The site on this target poses a mixed chemical problem. Several arginines and a lysine make it strongly positive, which invites acidic side chains from a binder. Beside them lies a greasy patch of phenylalanine, valine and aliphatic surface, which invites the opposite: something nonpolar that shuns water. A good binder has to serve both neighbors at once, with loops only a few residues long.

The target is the chi subunit of DNA polymerase III from Methylophilaceae, possibly a single domain of it. The binder is a nanobody, a single antibody domain that makes contact mainly through three loops, CDR1, CDR2 and CDR3. Structures and binding outcomes alike are computed here; none is measured. Numbering is sequential along each chain shown, not an antibody scheme.

Target sequence: MTRIEFFFNVSDKLQHALQLSAKALGKRRKLLIYAQSAAEAQRFQHLLWTQDAVSFHANCSSDDALAAETPLVVMWQEGALPHDDILVNLQAEQPLWFSRFTRLIEIVGVDEADKAAARQRYRFYRDRGYEIRSFDANGGALV

Starting nanobody sequence: QVQLQESGGGLVQPGGSLRLSCAASGTIFVLNDMGWYRQAPGKERELVASIKIFSSTKYAESVEGRFTISRDNVKNTLYLQMNSLKPEDTAMYYCRDEDRGSWGQGTQVTVSS

A model of the two together, with the target as the first chain:
């Protein structure tokens, strides 16, 4: 059953996603990053390239020929899912196929509009009985 | 099913302080939108303070700067710290789970000289 983690009060979502990716890849886990748009996906891939001393391939789409061989894949629209380990959601709405993954990571910004959208996703998962853990980037205790 | 139990009310002098607690069972309390409400004799129940999932807070204008809503994730407890209490703060105070619509039984706060 998918375990869900929310990181909230995050000031820079892409930097946080980068930090999560580096940690998970260091543990030899596979990640799929579900970006809001092609532009966001490109920005994230650029950050990976410029800030990561360990080279690895990141795909623009899950249907790239290298997707199954690459431990980190970036996707911005629904398509083939090359991994089933860790999903990082950057979209405003929950990806309905999230339950295929062992772990879902949600990232919530500091502004109220982003928090309001994230509360809808949070309530969706909570009301369906998923295990949720929440982490406050401003130093809140784990639940 | 969530069960809510308020405590910490009592009699206090004007200018005094009280800390109300609301203990929850049945769910992870800190994962819901929560509120404190009060009802004075002959008046309708009114919102005093709220705290949302991801820690956004709101206060009634009459209590802003004097009251603080908070919660303790470890103890699964909602708090209302009430400072600079006034006679008009006299009321029965209720904890509410805003997501489920559940109410506690209430705790009486009386501010009197």
């Amino acid at each position: 059953m998918t375990r869900i983690e929310f990181f909230f009060n995050v000031s820079d979502k892409l930097q946080h996603a980068l930090q999560l990716s580096a940690k998970a890849l260091g543990k030899r886990r596979k990640l799929l990053i579900y970006a809001q748009s092609a532009a966001e996906a490109q920005r994230f891939q650029h950050l990976l390239w410029t800030q990561d001393a360990v080279s690895f391939h990141a795909n623009c789409s899950s249907d790239d020929a290298l997707a199954a061989e690459t431990p980190l894949v970036v996707m911005w629209q629904e398509g083939a899912l090359p991994h089933d380990d860790i999903l990082v959601n950057l979209q405003a709405e929950q990806p309905l196929w999230f339950s295929r993954f062992t772990r879902l990571i949600e990232i919530v910004g500091v502004d109220e509009a982003d928090k309001a959208a994230a509360r809808q996703r949070y309530r969706f998962y909570r009301d369906r009985g998923y295990e949720i853990r929440s982490f406050d980037a401003n130093g809140g205790a784990l639940v | 099913q969530v069960q809510l139990q308020e405590s910490g009310g009592g009699l206090v002098q004007p200018g005094g302080s009280l800390r109300l607690s609301c203990a929850a069972s049945g769910t992870i309390f800190v994962l819901n939108d929560m509120g404190w409400y009060r009802q004075a004799p002959g008046k309708e129940r009114e919102l005093v303070a709220s705290i949302k999932i991801f820690s956004s807070t709101k206060y009634a204008e009459s209590v802003e700067g004097r009251f603080t809503i908070s919660r303790d994730n470890v103890k699964n407890t909602l708090y209302l710290q009430m400072n600079s209490l006034k006679p008009e703060d006299t009321a029965m105070y209720y904890c509410r789970d805003e997501d489920r619509g559940s109410w506690g039984q209430g705790t009486q706060v009386t501010v009197s000289s």

In the starting model, the binder's CDR2 residue Phe54 sits in the greasy patch, against the target's Phe6, Phe8 and Val108. The binder's Asp33 (CDR1) and Asp99 (CDR3) face the target's Arg123, and Asp99 also reaches Arg126. This is the first working design.

## Step 1: Ile53Arg

Ile53 sits in the binder's CDR2. Its side chain lies against the target's Arg119, Tyr122 and Arg123, and its backbone hydrogen-bonds to Arg119. The change puts a long, positive side chain there.

It is predicted to be very harmful, and the working design stays as it was. The model no longer settles on a reliable placement, so no new contacts can be read. A likely reason is that a long charged group is a poor replacement for a compact nonpolar one.

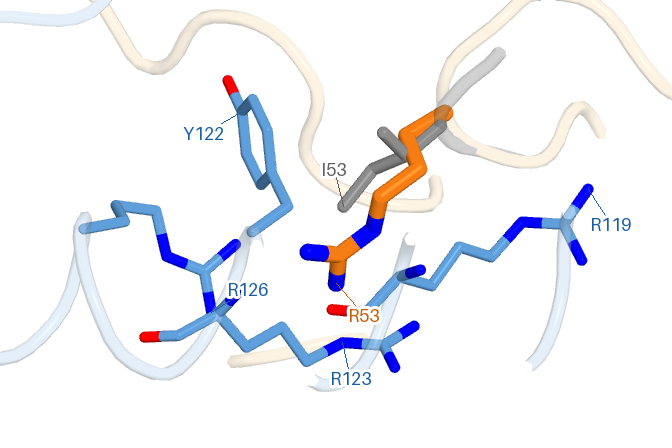
Ile53Arg, laid onto the earlier design's pose, near target residues Arg119, Tyr122, Arg123 and Arg126; the old side chain is gray, the new one orange and the target's residues blue. Dashes in these pictures mark polar contacts in a single prediction; the text goes by what most predictions agree on, which may be fewer bonds.

## Step 2: Ile53Glu

The same CDR2 position now receives a negative side chain, facing the same target residues: Arg119, Tyr122 and Arg123. On charge alone, glutamate looks like a natural partner for arginines.

By the score, the variant is far inferior, and isoleucine is kept. Again the binder has no dependable placement. Since both charges fail here, the likelier problem is the loss of a nonpolar side chain, not the sign of the charge.

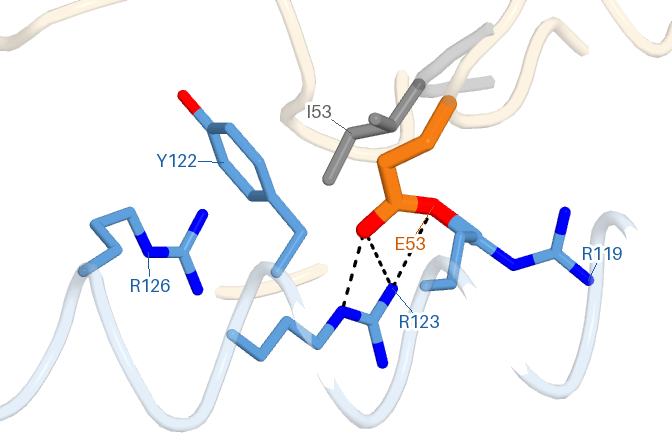
Ile53Glu beside target residues Arg119, Tyr122, Arg123 and Arg126.

## Step 3: Leu31Gly

Leu31, in CDR1, rests against the target's Tyr122 and hydrogen-bonds to it through its backbone. Glycine removes the whole side chain.

Predicted affinity rises by a large margin, and Gly31 is carried forward. Yet the new residue only grazes Tyr122, and the backbone hydrogen bond is gone. The listed contacts therefore don't explain the gain; perhaps leucine's bulk was a poor fit, but that is a guess.

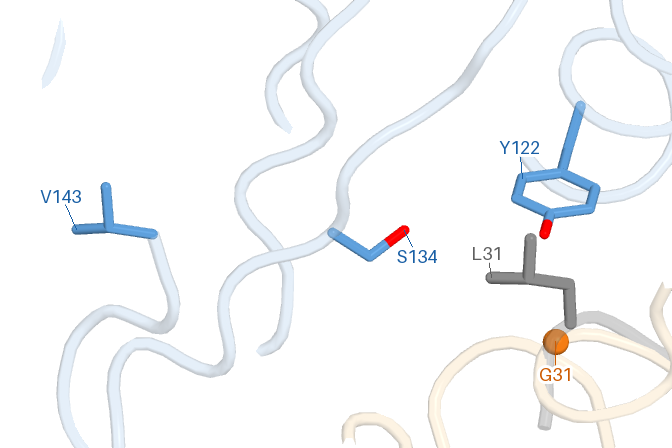
Leu31Gly in CDR1, with target residues Tyr122, Ser134 and Val143.

## Step 4: Asp33Asn/Phe54Tyr/Ser55Asn/Asp99Glu

Four changes arrive together. Asp33 forms a salt bridge with the target's Arg123, and Asp99 forms salt bridges with Arg123 and Arg126. Phe54 fills the greasy patch and contacts the neighboring helix, while Ser55 lightly touches Phe8.

The set is expected to reduce affinity severely, so none of it is kept. No trustworthy pose remains. Asp33Asn gives up a negative charge that faces an arginine, which may contribute, but the step can't divide the blame among the four.

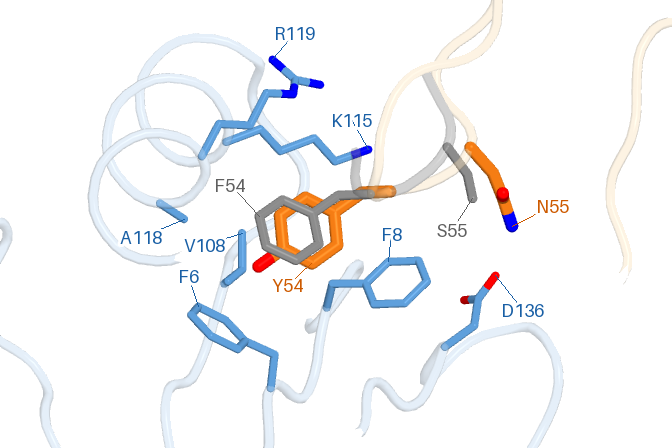
Phe54Tyr and Ser55Asn, laid onto the earlier design's pose, near target residues including Phe6, Phe8, Val108, Lys115 and Arg119.

## Step 5: Gly31Gln/Ile53Gln/Phe54Ile/Ser56Tyr

This step alters CDR1 once and CDR2 three times. Gly31 hardly meets the target; Ile53 and Phe54 supply the nonpolar contacts; Ser56 hydrogen-bonds to the target's Glu112 and Arg119.

The combination is predicted to be very harmful, and the working design is unchanged. The model finds no firm placement for it. Ile53Gln swaps a nonpolar side chain for a polar one, a plausible weakness, though any of the four changes could matter.

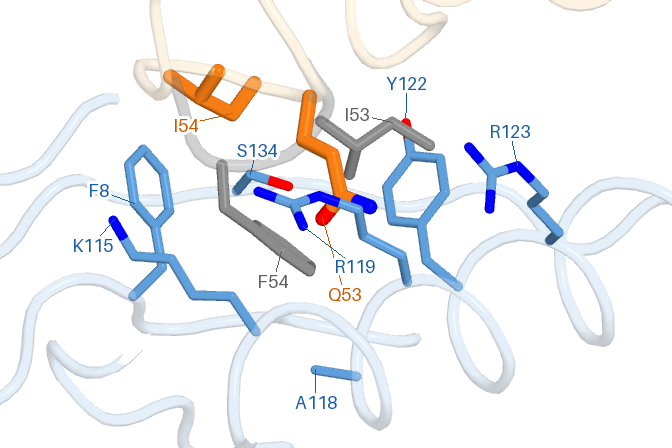
Ile53Gln and Phe54Ile, laid onto the earlier design's pose, with target residues including Phe8, Lys115, Arg119, Tyr122 and Arg123.

## Step 6: Ile53Val

Valine is isoleucine shortened by one carbon: still nonpolar, still branched. The position's contacts are those already described, with the target's Arg119, Tyr122 and Arg123.

Even so, the score places this variant far below the working design, which keeps Ile53. The pose survives. Val53 retains the backbone hydrogen bond to Arg119 and its contact with Tyr122 but loses Arg123, while Gly31 gains a backbone hydrogen bond to Arg126. The smaller side chain probably reaches too little surface, though so large a drop is more than one lost contact readily explains.

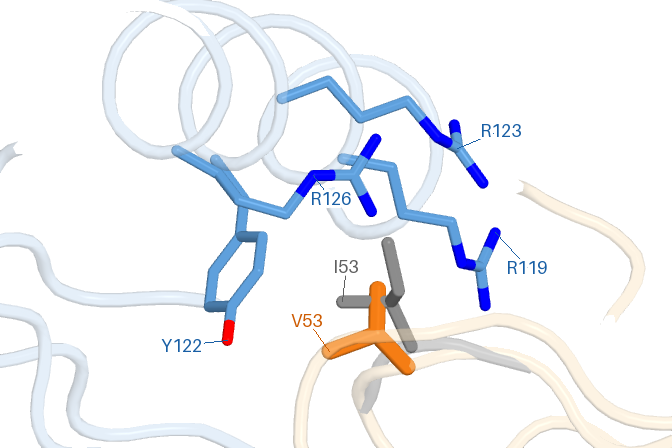
Ile53Val beside target residues Arg119, Tyr122, Arg123 and Arg126.

## Step 7: Ser56Asp

Ser56, near the end of CDR2, hydrogen-bonds to the target's Glu112 and Arg119. Aspartate brings a negative charge to a spot with both acidic and basic neighbors.

The change is predicted to be harmless, with no clear shift either way, and the working design keeps Ser56. Asp56 forms salt bridges with Lys115 and Arg119, but it also lies close to the like-charged Glu112, and Phe54 loses its contacts with Lys115. These gains and losses may roughly cancel.

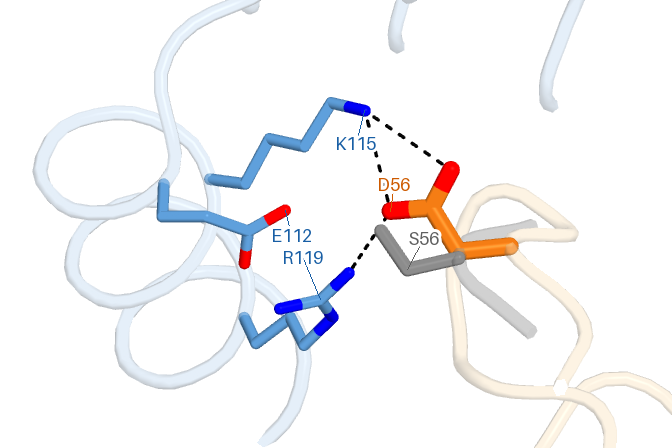
Ser56Asp facing target residues Glu112, Lys115 and Arg119.

## Step 8: Ile28Trp/Gly31Arg/Lys52Leu/Phe54Tyr

Ile28, in CDR1, has no steady contact with the target, and Gly31 has very little. In CDR2, Lys52 lies along the target's Arg119 despite their matching charges, and Phe54 occupies the greasy patch.

Predicted affinity falls steeply, and all four changes are dropped. With no reliable pose, the new contacts are unknown. Gly31Arg adds positive charge to an already positive neighborhood, which may hurt, but the changes are not separated.

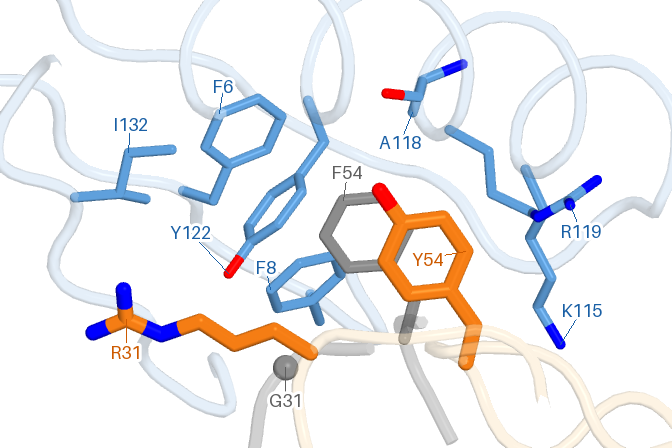
Gly31Arg and Phe54Tyr, with target residues including Phe6, Phe8, Lys115, Arg119 and Tyr122.

## Step 9: Asp33Asn

Here Asp33 changes alone. It sits in CDR1 and forms a salt bridge with the target's Arg123. Asparagine is nearly the same size but carries no charge.

This one substitution is expected to reduce affinity greatly, and Asp33 stays. The binder loses its confident placement altogether. Because the size hardly changes, the missing negative charge is the probable cause. The result also shows that this change alone could have been enough to sink the set in step 4.

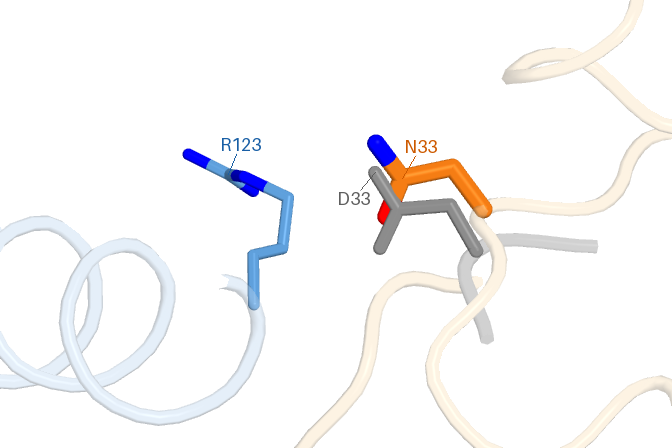
Asp33Asn opposite the target's Arg123.

## Step 10: Asn32Ser/Ile53Glu/Ser56Thr

Asn32, in CDR1, hydrogen-bonds to the target's Arg126. Ile53 has its nonpolar contacts and backbone hydrogen bond, and Ser56 bonds to Glu112 and Arg119.

The trio is far inferior by the score, and the working design stands. No pose can be trusted. Ile53Glu was also very harmful alone, in the original background, so it is a reasonable suspect; the effects of Asn32Ser and Ser56Thr remain unknown.

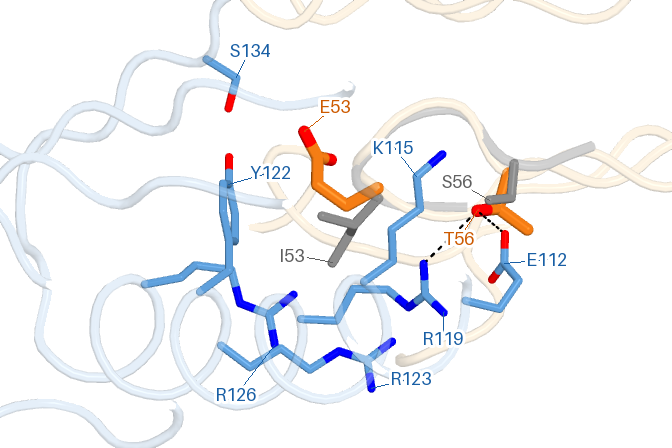
Ile53Glu and Ser56Thr near target residues including Glu112, Lys115, Arg119, Tyr122 and Arg123.

## Step 11: Ile28Thr/Ile53Val/Phe54Met/Asp99Ser

These changes span all three loops. Ile28 makes no steady contact, Ile53 and Phe54 provide the nonpolar contacts, and Asp99 holds its salt bridges to the target's Arg123 and Arg126.

The result is predicted to be very harmful, and nothing is carried forward. The binder's position on the target becomes uncertain. Ile53Val alone already costs a great deal in this background, and Asp99Ser removes a negative charge facing two arginines, so at least two changes are plausible contributors.

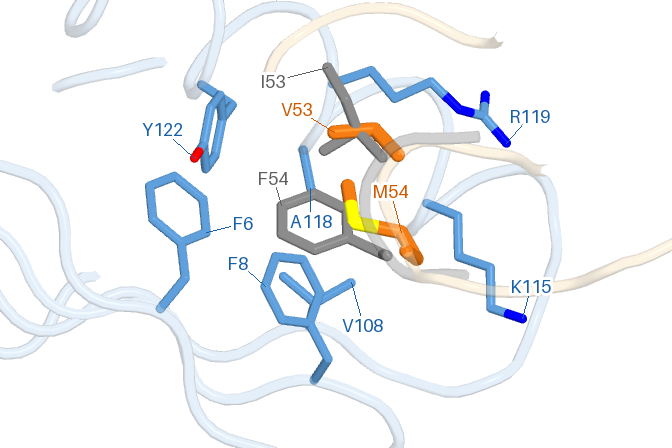
Ile53Val and Phe54Met, with target residues including Phe6, Phe8, Val108, Arg119 and Tyr122.

## Step 12: Gly31Arg/Ile53Trp/Ser56Thr/Asp99Ser

Gly31 skims the target's Tyr122, Ile53 lies against Arg119, Tyr122 and Arg123, Ser56 hydrogen-bonds to Glu112 and Arg119, and Asp99 pairs with Arg123 and Arg126. Tryptophan tests a much larger nonpolar group at position 53.

The score puts this variant far behind, and the working design is retained. Its placement is too uncertain to interpret. Tryptophan may be too bulky for isoleucine's place, but Asp99Ser also discards a useful charge, and the step can't tell them apart.

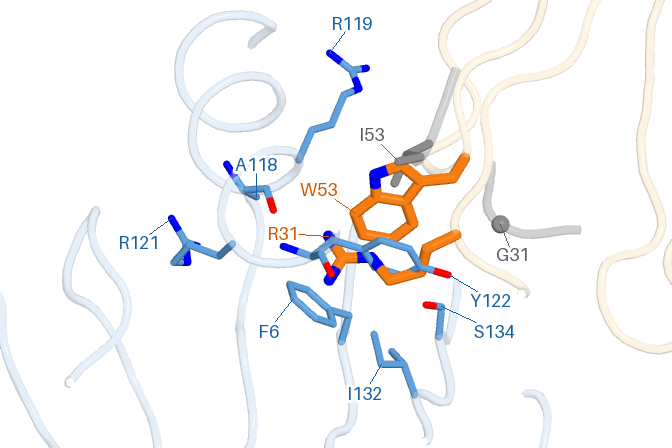
Gly31Arg and Ile53Trp, laid onto the earlier design's pose, near target residues including Phe6, Arg119, Arg121, Tyr122 and Ser134.

## Step 13: Ile28Tyr/Asn32Asp/Lys52Asp/Ile53Gln

Two changes add acid: Asn32Asp, where asparagine hydrogen-bonds to the target's Arg126, and Lys52Asp, where lysine lies near the like-charged Arg119. Ile28 has no steady contact, and Ile53 has its familiar ones.

Although the target is rich in arginine, predicted affinity falls sharply. The working design does not change, and no firm pose emerges. Ile53Gln again trades a nonpolar side chain for a polar one, a likely but unproven contributor. Extra negative charge, at any rate, does not rescue the set.

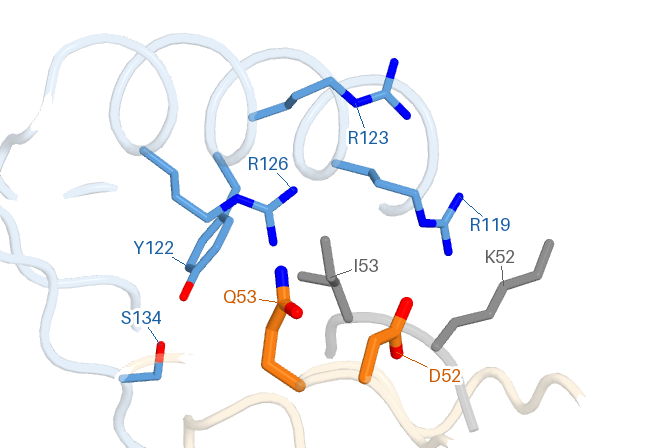
Lys52Asp and Ile53Gln beside target residues Arg119, Tyr122, Arg123, Arg126 and Ser134.

## Step 14: Val30Arg/Gly31His/Ser55Asn

Val30, in CDR1, makes no steady contact, and its neighbor Gly31 only skims the target's Tyr122. Ser55, in CDR2, lightly touches Phe8.

Together the changes are expected to enhance affinity, a plain gain, and all three enter the working design. His31 hydrogen-bonds to Tyr122, lies against Tyr122 and Arg126, and adds a backbone hydrogen bond to Arg126. Arg30 and Asn55 make only slight contact, and Phe54 loses its contacts with Lys115. The new aromatic, polar side chain at 31 probably helps, but its share is not isolated.

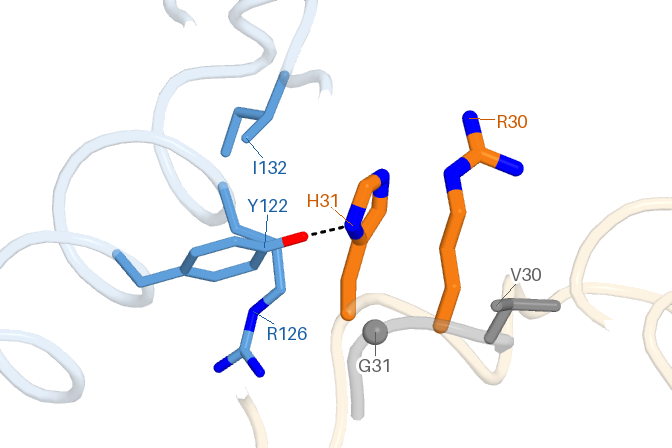
Val30Arg and Gly31His in CDR1, with target residues Tyr122, Arg126 and Ile132.

## Step 15: Phe54Thr

Phe54 now changes alone. In the current model it touches the target's Phe6, Phe8, Val108, Ala118, Arg119 and Tyr122, the broadest nonpolar contact in the binder. Threonine is small and partly polar.

The change is predicted to be very harmful, and phenylalanine stays. Without it, the model has no dependable pose. The likely reason is simple: threonine is too small and too polar to replace a large aromatic ring in a greasy patch.

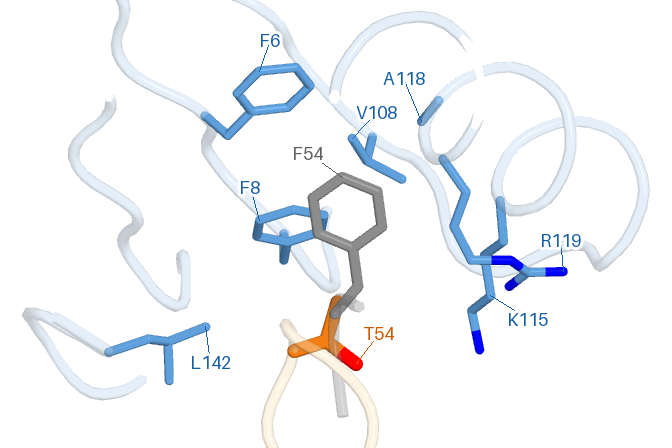
Phe54Thr near target residues including Phe6, Phe8, Val108, Ala118 and Arg119.

## Step 16: Asp99Asn

Asp99, in CDR3, forms salt bridges with the target's Arg123 and Arg126 and lies against both. As at position 33, asparagine keeps the size and removes the charge.

By the score the variant is far inferior, so Asp99 remains. This time the pose holds, and the loss is visible: Asn99 just brushes the two arginines, and both salt bridges vanish. Phe54 regains contact with Lys115, while Ile53 loses Arg123. Losing the negative charge is the probable cause.

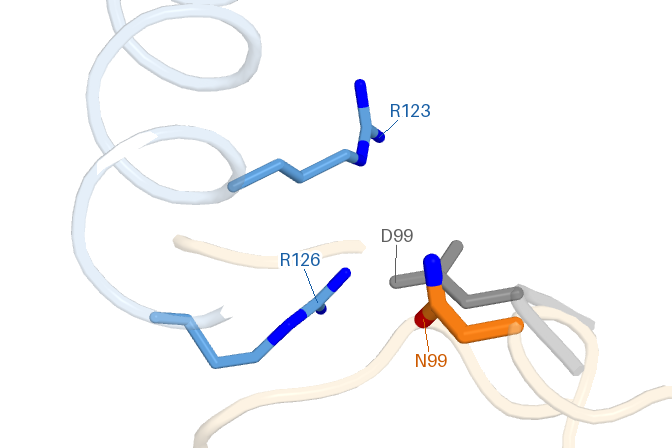
Asp99Asn facing target residues Arg123 and Arg126.

## Step 17: His31Gln/Asn32Tyr/Ser56Asp/Asp99Glu

His31 bonds to and rests on the target's Tyr122 and also meets Arg126. Asn32 hydrogen-bonds to Arg126, Ser56 to Glu112 and Arg119, and Asp99 pairs with Arg123 and Arg126. Glutamate keeps aspartate's charge on a longer side chain.

The set is predicted to be helpful, again a plain gain, and all four changes are carried forward. Gln31 hydrogen-bonds to Ser134 and, through its backbone, to Tyr122 and Arg126. Tyr32 lies against Arg126. Asp56 pairs with Lys115 and Arg119, and Glu99 keeps both salt bridges. Arg30, though unchanged, now hydrogen-bonds to the backbone of Arg126 and Tyr130. Better-matched charge and polarity may explain the gain, but no single change can claim it.

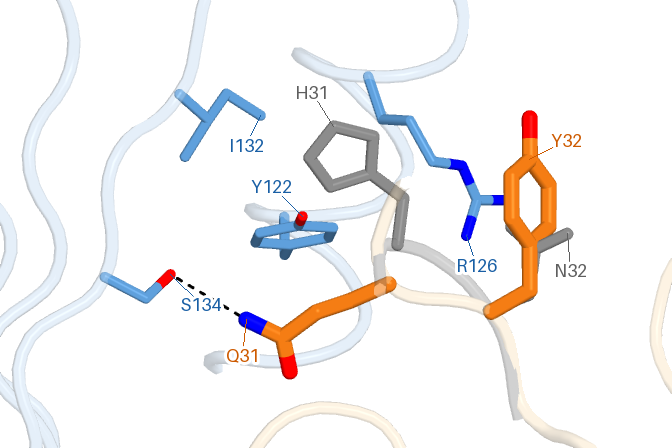
His31Gln and Asn32Tyr in CDR1, with target residues Tyr122, Arg126, Ile132 and Ser134.

## Step 18: Tyr32Phe/Phe54Pro/Asp56Phe

Tyr32 rests on the target's Arg126, Phe54 fills the greasy patch, and Asp56 forms salt bridges with Lys115 and Arg119. The changes remove a hydroxyl, an aromatic ring and a charge, respectively.

Predicted affinity falls by a large margin, and the working design is left alone. The pose shifts. Pro54 keeps only Phe8 and Tyr122, Phe56 touches Phe8, Lys115 and Arg119 without any salt bridge, and Arg30 loses its contacts with Arg126 and Tyr130. Asp33 gains a salt bridge with Arg119, which doesn't make up the difference. Proline's smaller surface is a likely factor, though not an isolated one.

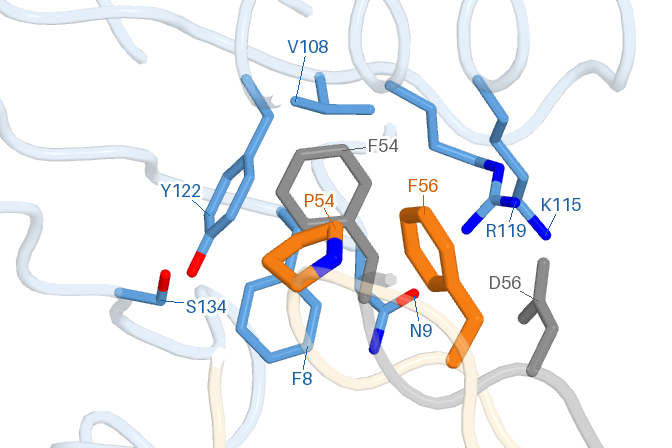
Phe54Pro and Asp56Phe, with target residues including Phe8, Val108, Lys115, Arg119 and Tyr122.

## The best design and what the site favors

The best design overall is the one from step 17, predicted to be far superior to the start. It differs at six positions: Val30Arg, Leu31Gln, Asn32Tyr, Ser55Asn, Ser56Asp and Asp99Glu.

Best nanobody sequence: QVQLQESGGGLVQPGGSLRLSCAASGTIFRQYDMGWYRQAPGKERELVASIKIFNDTKYAESVEGRFTISRDNVKNTLYLQMNSLKPEDTAMYYCRDEERGSWGQGTQVTVSS

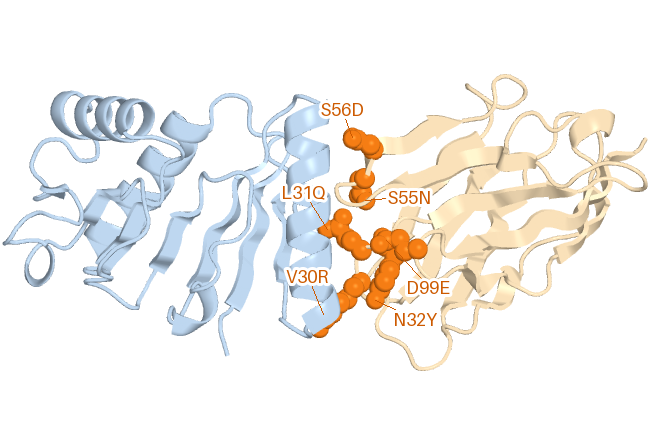
The whole final complex, with the target in pale blue, the binder in pale orange and the side chains that differ from the start as orange spheres.

The predictions favor a binder that answers each part of this site in kind. Two CDR2 positions carry the nonpolar contacts. Position 54 wants a large aromatic: threonine alone fails badly, and tyrosine, isoleucine, methionine and proline appear only in failing sets. Position 53 wants isoleucine itself: arginine, glutamate and valine each fail alone, and glutamine and tryptophan fail in company.

Facing the target's Arg123 and Arg126, positions 33 and 99 want a negative charge. Asparagine is very harmful at either one. Glutamate at 99 appears in one failing set, alongside Asp33Asn, and in one successful set, so it seems tolerated, but it is not proven better than aspartate.

The rest of CDR1 can be tuned. At position 31, removing leucine helps greatly; histidine and then glutamine accompany further gains, whereas arginine appears only in failures. Arginine at 30 and tyrosine at 32 belong to successful sets, but their own worth is untested. At position 56, aspartate is harmless alone and later part of a gain, while threonine, tyrosine and phenylalanine appear only in failing sets.

What to avoid, then, is neutralizing the acids that face the arginines, shrinking the aromatic at 54, or disturbing Ile53. Nor is it enough to add negative charge wherever the target is positive: glutamate at 53 fails, and position matters as much as charge.